# Reshaping a minibinder against a bacterial PilZ domain-containing protein

A valine on an exposed β-strand sits at the heart of this site on a bacterial PilZ domain-containing protein, with methionines, threonines and charged residues around it. The binder is an 84-residue miniprotein.

Target sequence: MMTSDRTIRWIENLAEQELLIKSGEKSSIDISTTKEEVLSVETGNFVQDLLHQFEYLVRLFNSRVDSDGLQIKLVRGSDSGSGFSLIRNRMKLTLSAPSPGRIQLGCMKIVEEGAAMPPKTTVMFTGVIESEFGTFHDVEWYFLGAKVGAEQVARHYLTEFIQASR

Starting binder: DRLRRRLRRLLRAAERLNSDTSFPTIISVLAEFEAVARAAGDREVARALAEALERVFRDNGIDLEIKEREDGGDPRFIFIIELR

All structures here are computed, and so is every verdict on whether a change strengthens, weakens or maintains binding. Residues numbered up to 84 are the binder's, and those from 92 upward are the target's.

Initially, the binder's second strand pairs with the target's backbone at Thr121 and Val123, its second helix lies across the sheet, and its first helix reaches Glu130. Each mutant is built on the best design so far and compared with it.

## 1. How does p.Ile27Arg + p.Ser28Lys fare?

It comes out far behind in the prediction, with no reliable docked structure. In the second helix, Ile27 rested on target Val123, while Ser28 grazed Arg102 and Gln104. Two long cations probably suit neither the nonpolar contact nor Arg102's positive charge.

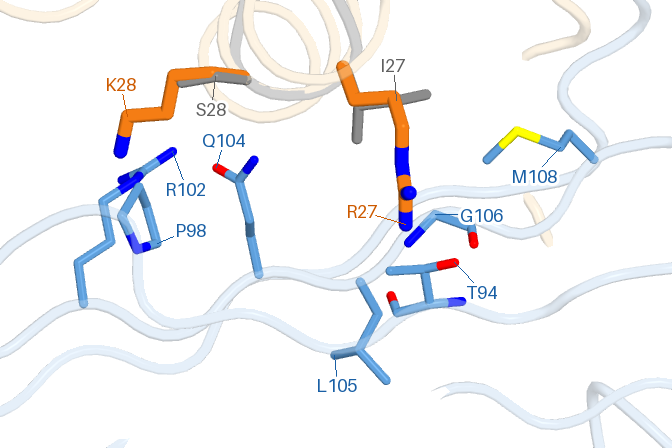
The p.Ile27Arg + p.Ser28Lys mutant is overlaid on the earlier pose near Arg102 and Gln104, with old side chains gray, new ones orange and target residues blue. In every panel, a dashed line is a polar contact in that particular model; the description keeps to bonds found in a majority of the models.

## 2. What does p.Glu32Thr do?

It ranks far higher and is kept. The second helix trades a salt bridge with target Arg102 for a hydrogen bond. Ile78 and Phe79 gain packing on Met124 and Thr126, while Phe23 leaves Val123. The shorter side chain may let the binder settle more comfortably.

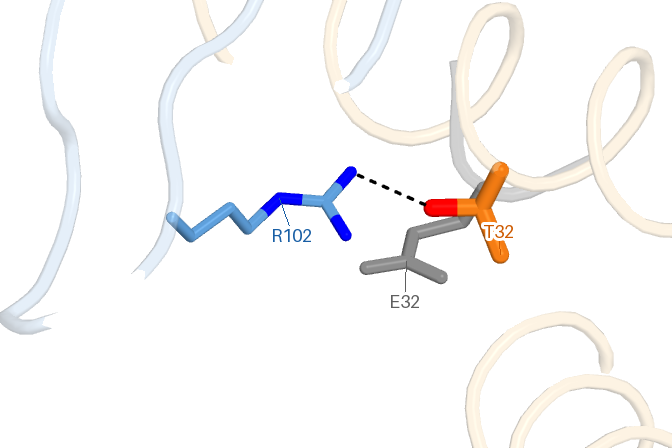
Change p.Glu32Thr with target Arg102.

## 3. What follows from p.Phe23Glu + p.Ile80Asp?

The pair strongly outperforms in silico and is carried forward. Phe23 packed on target Met108 and Thr121; glutamate lies against Met108 and Met117 and forms a salt bridge with Lys92. On the strand, position 80 swaps packing on Lys120 for a hydrogen bond to Thr122.

Ile26, Ile27 and Leu30 gain contacts with Met117, Gly106 and Val123 respectively, though the packing gained in mutant 2 disappears. Both acids plausibly suit their lysine-rich surroundings, but neither can be credited alone.

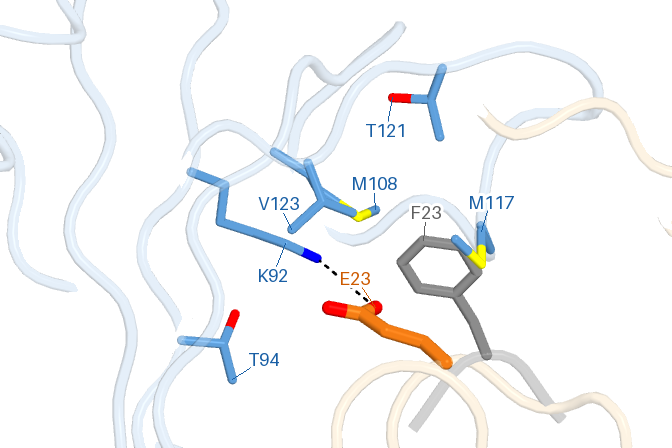
Change p.Phe23Glu with target Lys92, Met108 and Met117.

## 4. Where does p.Arg6His + p.Phe79Ile rank?

It ranks far lower. Histidine in the first helix loses arginine's salt bridge to target Glu130. Ile79 preserves both backbone pairing and packing with Val123, but Leu83 detaches from Pro119 and Ile26 from Met117. Either the lost charge or the missing ring could be responsible.

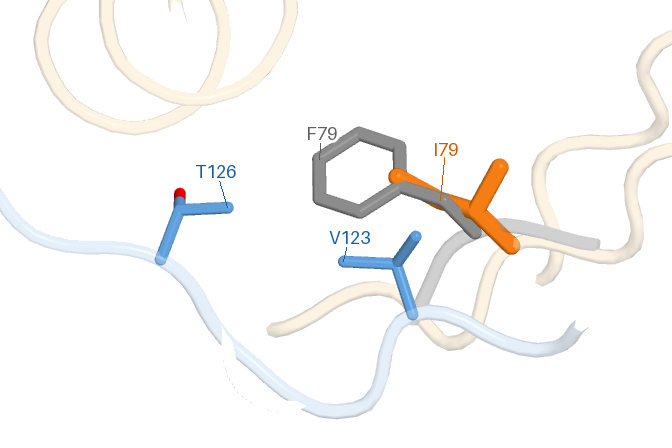
Change p.Phe79Ile with target Val123 and Thr126.

## 5. What happens with p.Ala31Ser + p.Phe79Asn?

This is predicted to be severely damaging, and no dependable pose emerges. Helical Ala31 sat against target Thr126, and Phe79 covered Val123. Making both polar probably weakens the nonpolar center of the interface.

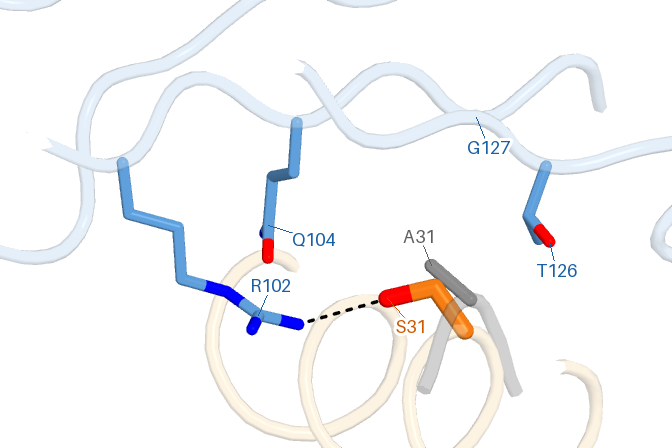
Change p.Ala31Ser with target Arg102, Gln104, Thr126 and Gly127.

## 6. How does p.Glu23Asn + p.Leu30Ile compare?

It is markedly inferior by the score. Asparagine loses the salt bridge to target Lys92 and only brushes Met108. Isoleucine, branched closer to the backbone, scarcely reaches Val123, where leucine packed. Both changes seem to shorten the second helix's reach.

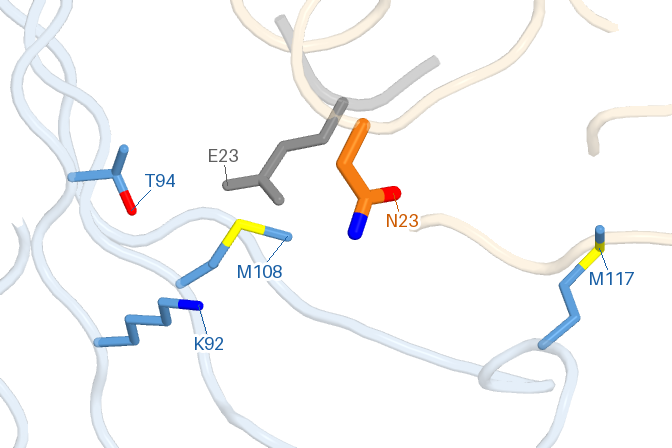
Change p.Glu23Asn with target Lys92, Met108 and Met117.

## 7. What comes of p.Ile27His + p.Phe79Leu?

The mutant underperforms badly in silico, leaving its placement uncertain. Ile27 fitted against target Gly106 and Val123, and Phe79 also packed on Val123. A polar ring at one position and a smaller side chain at the other may spoil that shared packing.

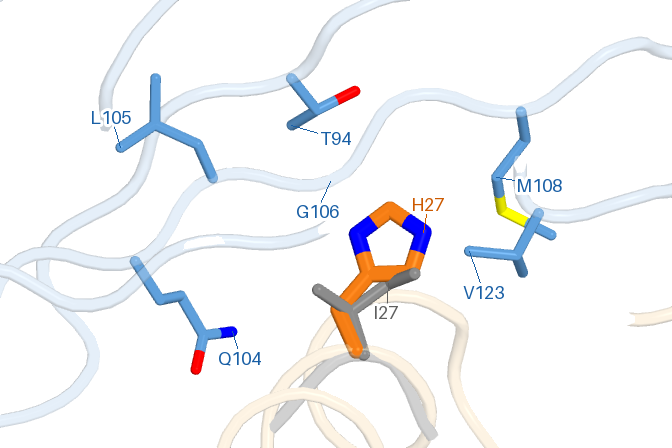
Change p.Ile27His with target Gly106, Met108 and Val123.

## 8. How is p.Ala31Arg + p.Ile81Arg judged?

It falls far behind in the prediction, without a credible bound arrangement. Ala31 touched target Thr126, and Ile81 paired with Thr121 through its backbone. Arginine could make that same backbone bond, so bulk or charge is the likelier problem.

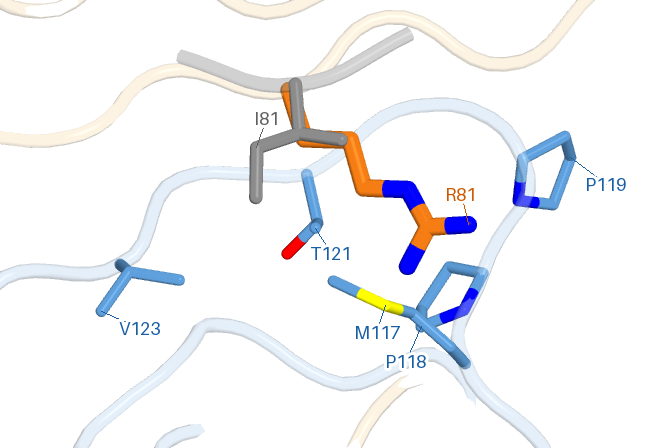
Change p.Ile81Arg, overlaid on the earlier pose, with target Met117, Thr121 and Val123.

## 9. What is the effect of p.Ser28Gly + p.Ile78Pro?

It ranks much lower, and the binder shifts. Glycine gives up serine's hydrogen bond to target Gln104, position 78 loses its light touch on the target strand, and Ile27 and Leu30 leave Val123. Proline lacks a backbone NH and may distort the binder's strand.

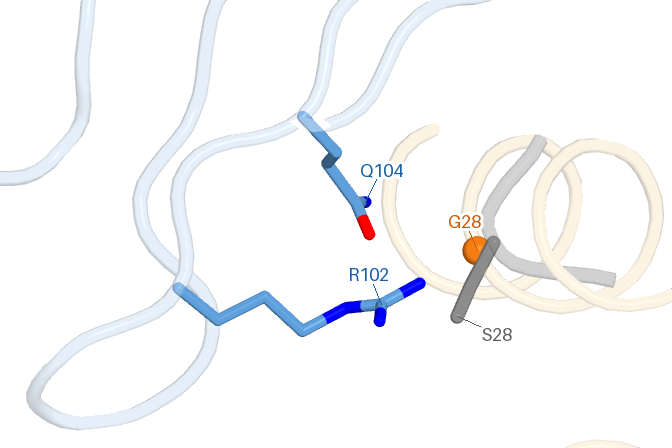
Change p.Ser28Gly with target Arg102 and Gln104.

## 10. What does p.Glu23Tyr bring?

It is predicted to be tolerated, ranking about level, so Glu23 stays. Tyrosine loses the bridge to target Lys92 but keeps both methionine contacts, packs on Thr121 and hydrogen-bonds to Pro118's backbone. These gains may offset that loss and others at Arg9, Ile26 and Ile27. A negative charge appears dispensable here.

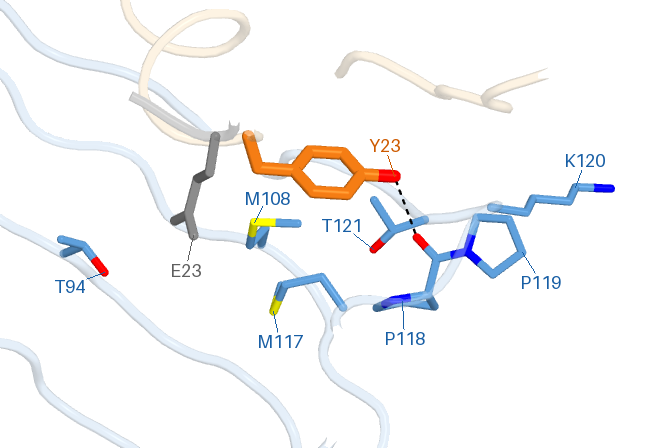
Change p.Glu23Tyr with target Met108, Met117, Pro118 and Thr121.

## 11. How does p.Glu23Trp + p.Ile81Tyr perform?

It underperforms heavily in silico. Tryptophan packs on target Thr94 and Met108 but loses Lys92 and Met117. Tyr81 retains its backbone bond and adds packing on Thr121 and Val123. Meanwhile Ile26, Ile27 and Leu30 each lose a contact, suggesting that the larger rings displace the helix.

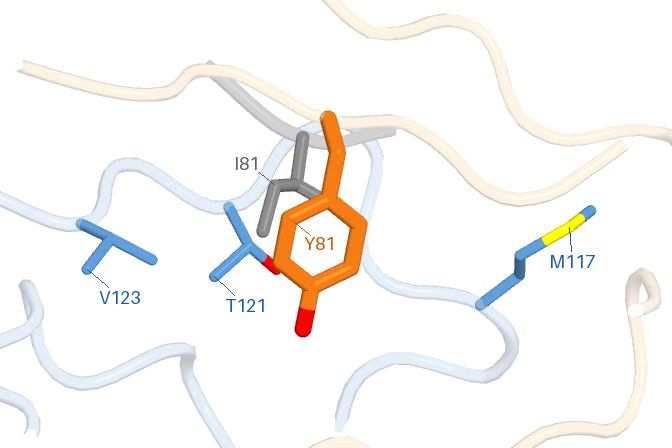
Change p.Ile81Tyr with target Met117, Thr121 and Val123.

## 12. What difference does p.Ile27Val make?

The prediction is essentially a tie, and Ile27 remains. Isoleucine packed on target Gly106 and Val123, whereas valine only skims the strand around Gly106. A smaller nonpolar residue seems sufficient, perhaps because Leu30 and Phe79 still cover Val123.

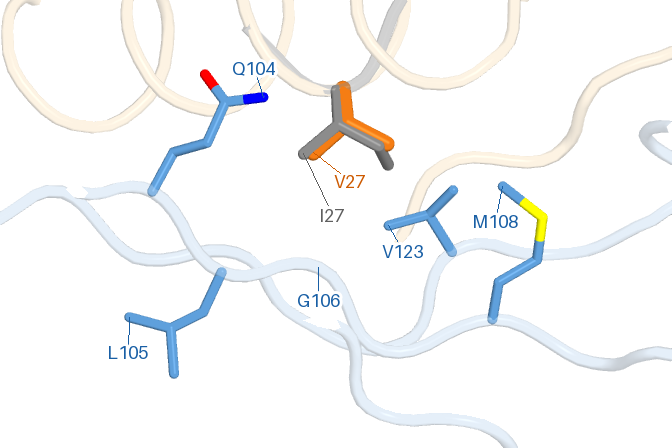
Change p.Ile27Val with target Gly106, Met108 and Val123.

## 13. Where does p.Glu34Tyr land?

It lands far behind in the prediction, yielding no trustworthy complex. Glu34, in the second helix, hydrogen-bonded to target Thr126. A rigid ring may be unable to reproduce that bond or fit the space.

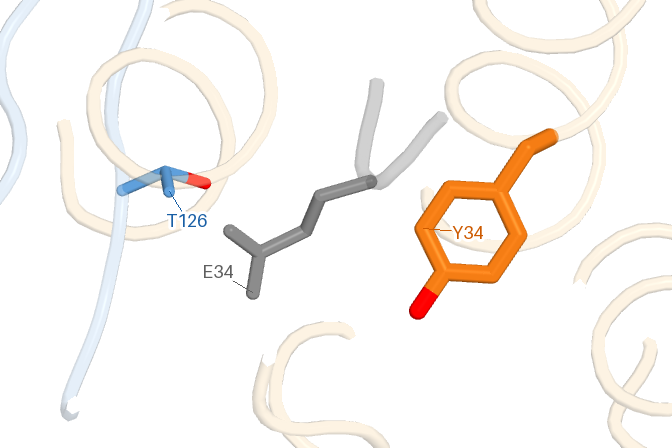
Change p.Glu34Tyr, overlaid on the earlier pose, with target Thr126.

## 14. What results from p.Arg9Lys + p.Ser28Gly?

The pair is predicted to be advantageous and becomes the best design so far. Lysine preserves the first helix's salt bridge to target Glu130. Position 28 exchanges its bond to Gln104 for a backbone hydrogen bond to Arg102, perhaps because glycine allows a closer approach. Neither change is isolated, but the result points toward proline as the trouble in mutant 9.

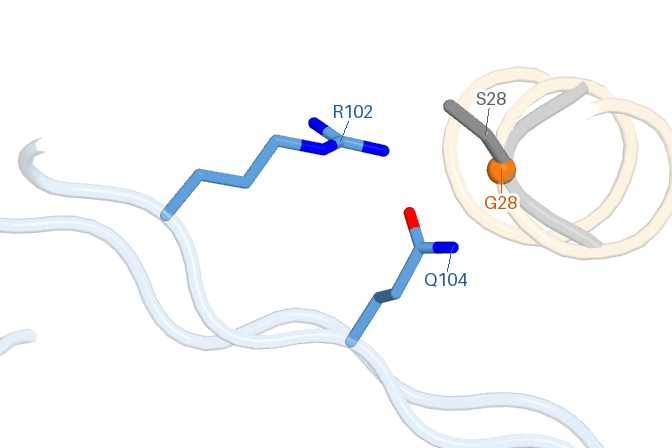
Change p.Ser28Gly with target Arg102 and Gln104.

## 15. How does p.Glu23Asp + p.Phe79Leu turn out?

It is far inferior by the score, and its docking is unresolved. In the best design so far, Glu23 packs on target Met108 and Met117 without the Lys92 bridge. Aspartate keeps the charge but may be too short for that packing, while leucine again removes the ring over Val123.

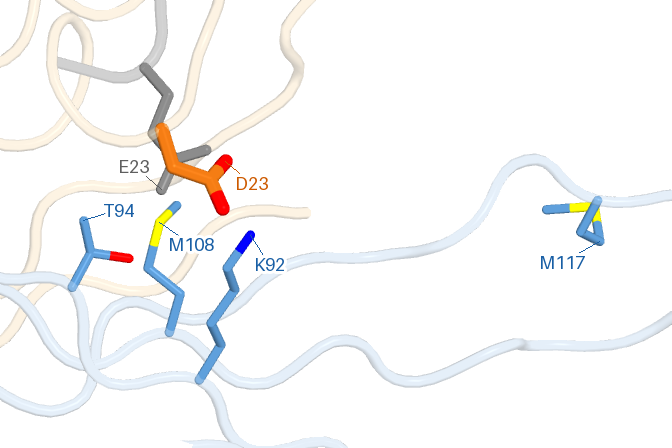
Change p.Glu23Asp with target Lys92, Met108 and Met117.

## 16. What about p.Arg69Lys?

It ranks about the same and is not adopted. Both residues, on the binder's first strand, only graze target Met124, so a conservative swap probably disturbs little.

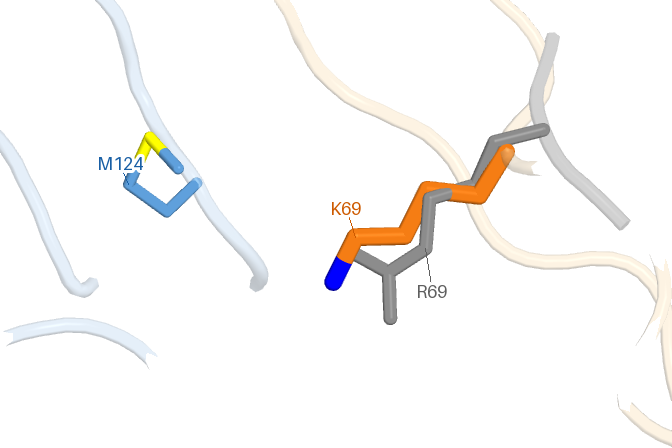
Change p.Arg69Lys with target Met124.

## 17. What is the verdict on p.Leu30His + p.Arg38Leu?

It is predicted to be very damaging. Histidine keeps leucine's contact with target Val123, adds Phe125 and Thr126, and hydrogen-bonds to the latter. However, position 38 loses Leu144, Glu23 and Ile26 leave Met117, and Ile27 leaves Val123. The local gains seem not to repay the losses along the helix.

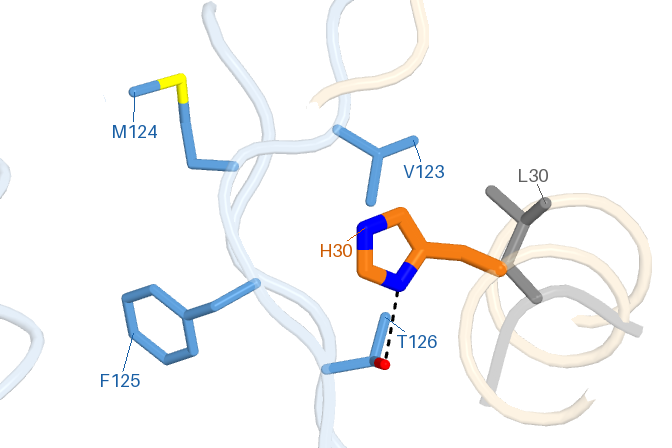
Change p.Leu30His with target Val123, Phe125 and Thr126.

## What the predictions favor

Mutant 14 is the overall best, ranking far above the start with a confidently modelled interface. It carries p.Arg9Lys + p.Phe23Glu + p.Ser28Gly + p.Glu32Thr + p.Ile80Asp.

Final binder: DRLRRRLRKLLRAAERLNSDTSEPTIIGVLATFEAVARAAGDREVARALAEALERVFRDNGIDLEIKEREDGGDPRFIFDIELR

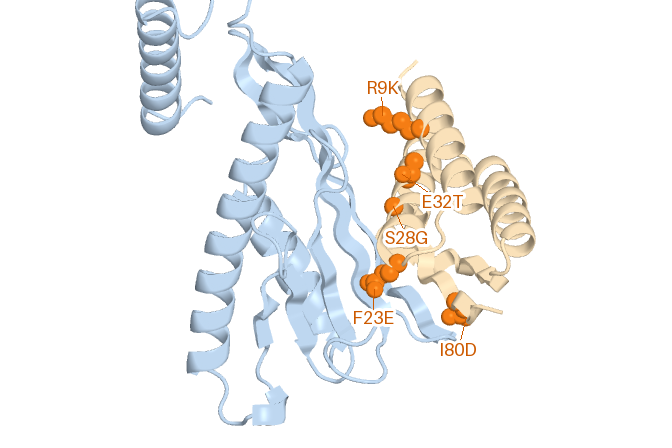
The final complex shows the target pale blue, the binder pale orange and side chains differing from the start as orange spheres.

The predictions favor an intact binder strand, with positions 79, 81 and 83 paired to the target's backbone at Val123, Thr121 and Pro119. Around Val123 they favor nonpolar packing from Phe79, Leu30 and isoleucine or valine at 27. Every replacement of Phe79 ranked far lower, though always alongside another change.

Position 23 appears to need enough reach to lie on target Met108 and Met117, as glutamate and tyrosine do. Facing Arg102, small residues are favored: threonine at 32 and, on paired evidence, glycine at 28. The polar rim holds Glu34 against Thr126, Asp80 against Thr122, Lys9 against Glu130 and Arg76 against Glu160, while Arg38 packs on Leu144.

The predictions argue against tyrosine at 34. More tentatively, since these changes came in pairs, they disfavor proline in the pairing strand, short polar residues at 23, and bulky or polar replacements at 27, 30, 31 and 81.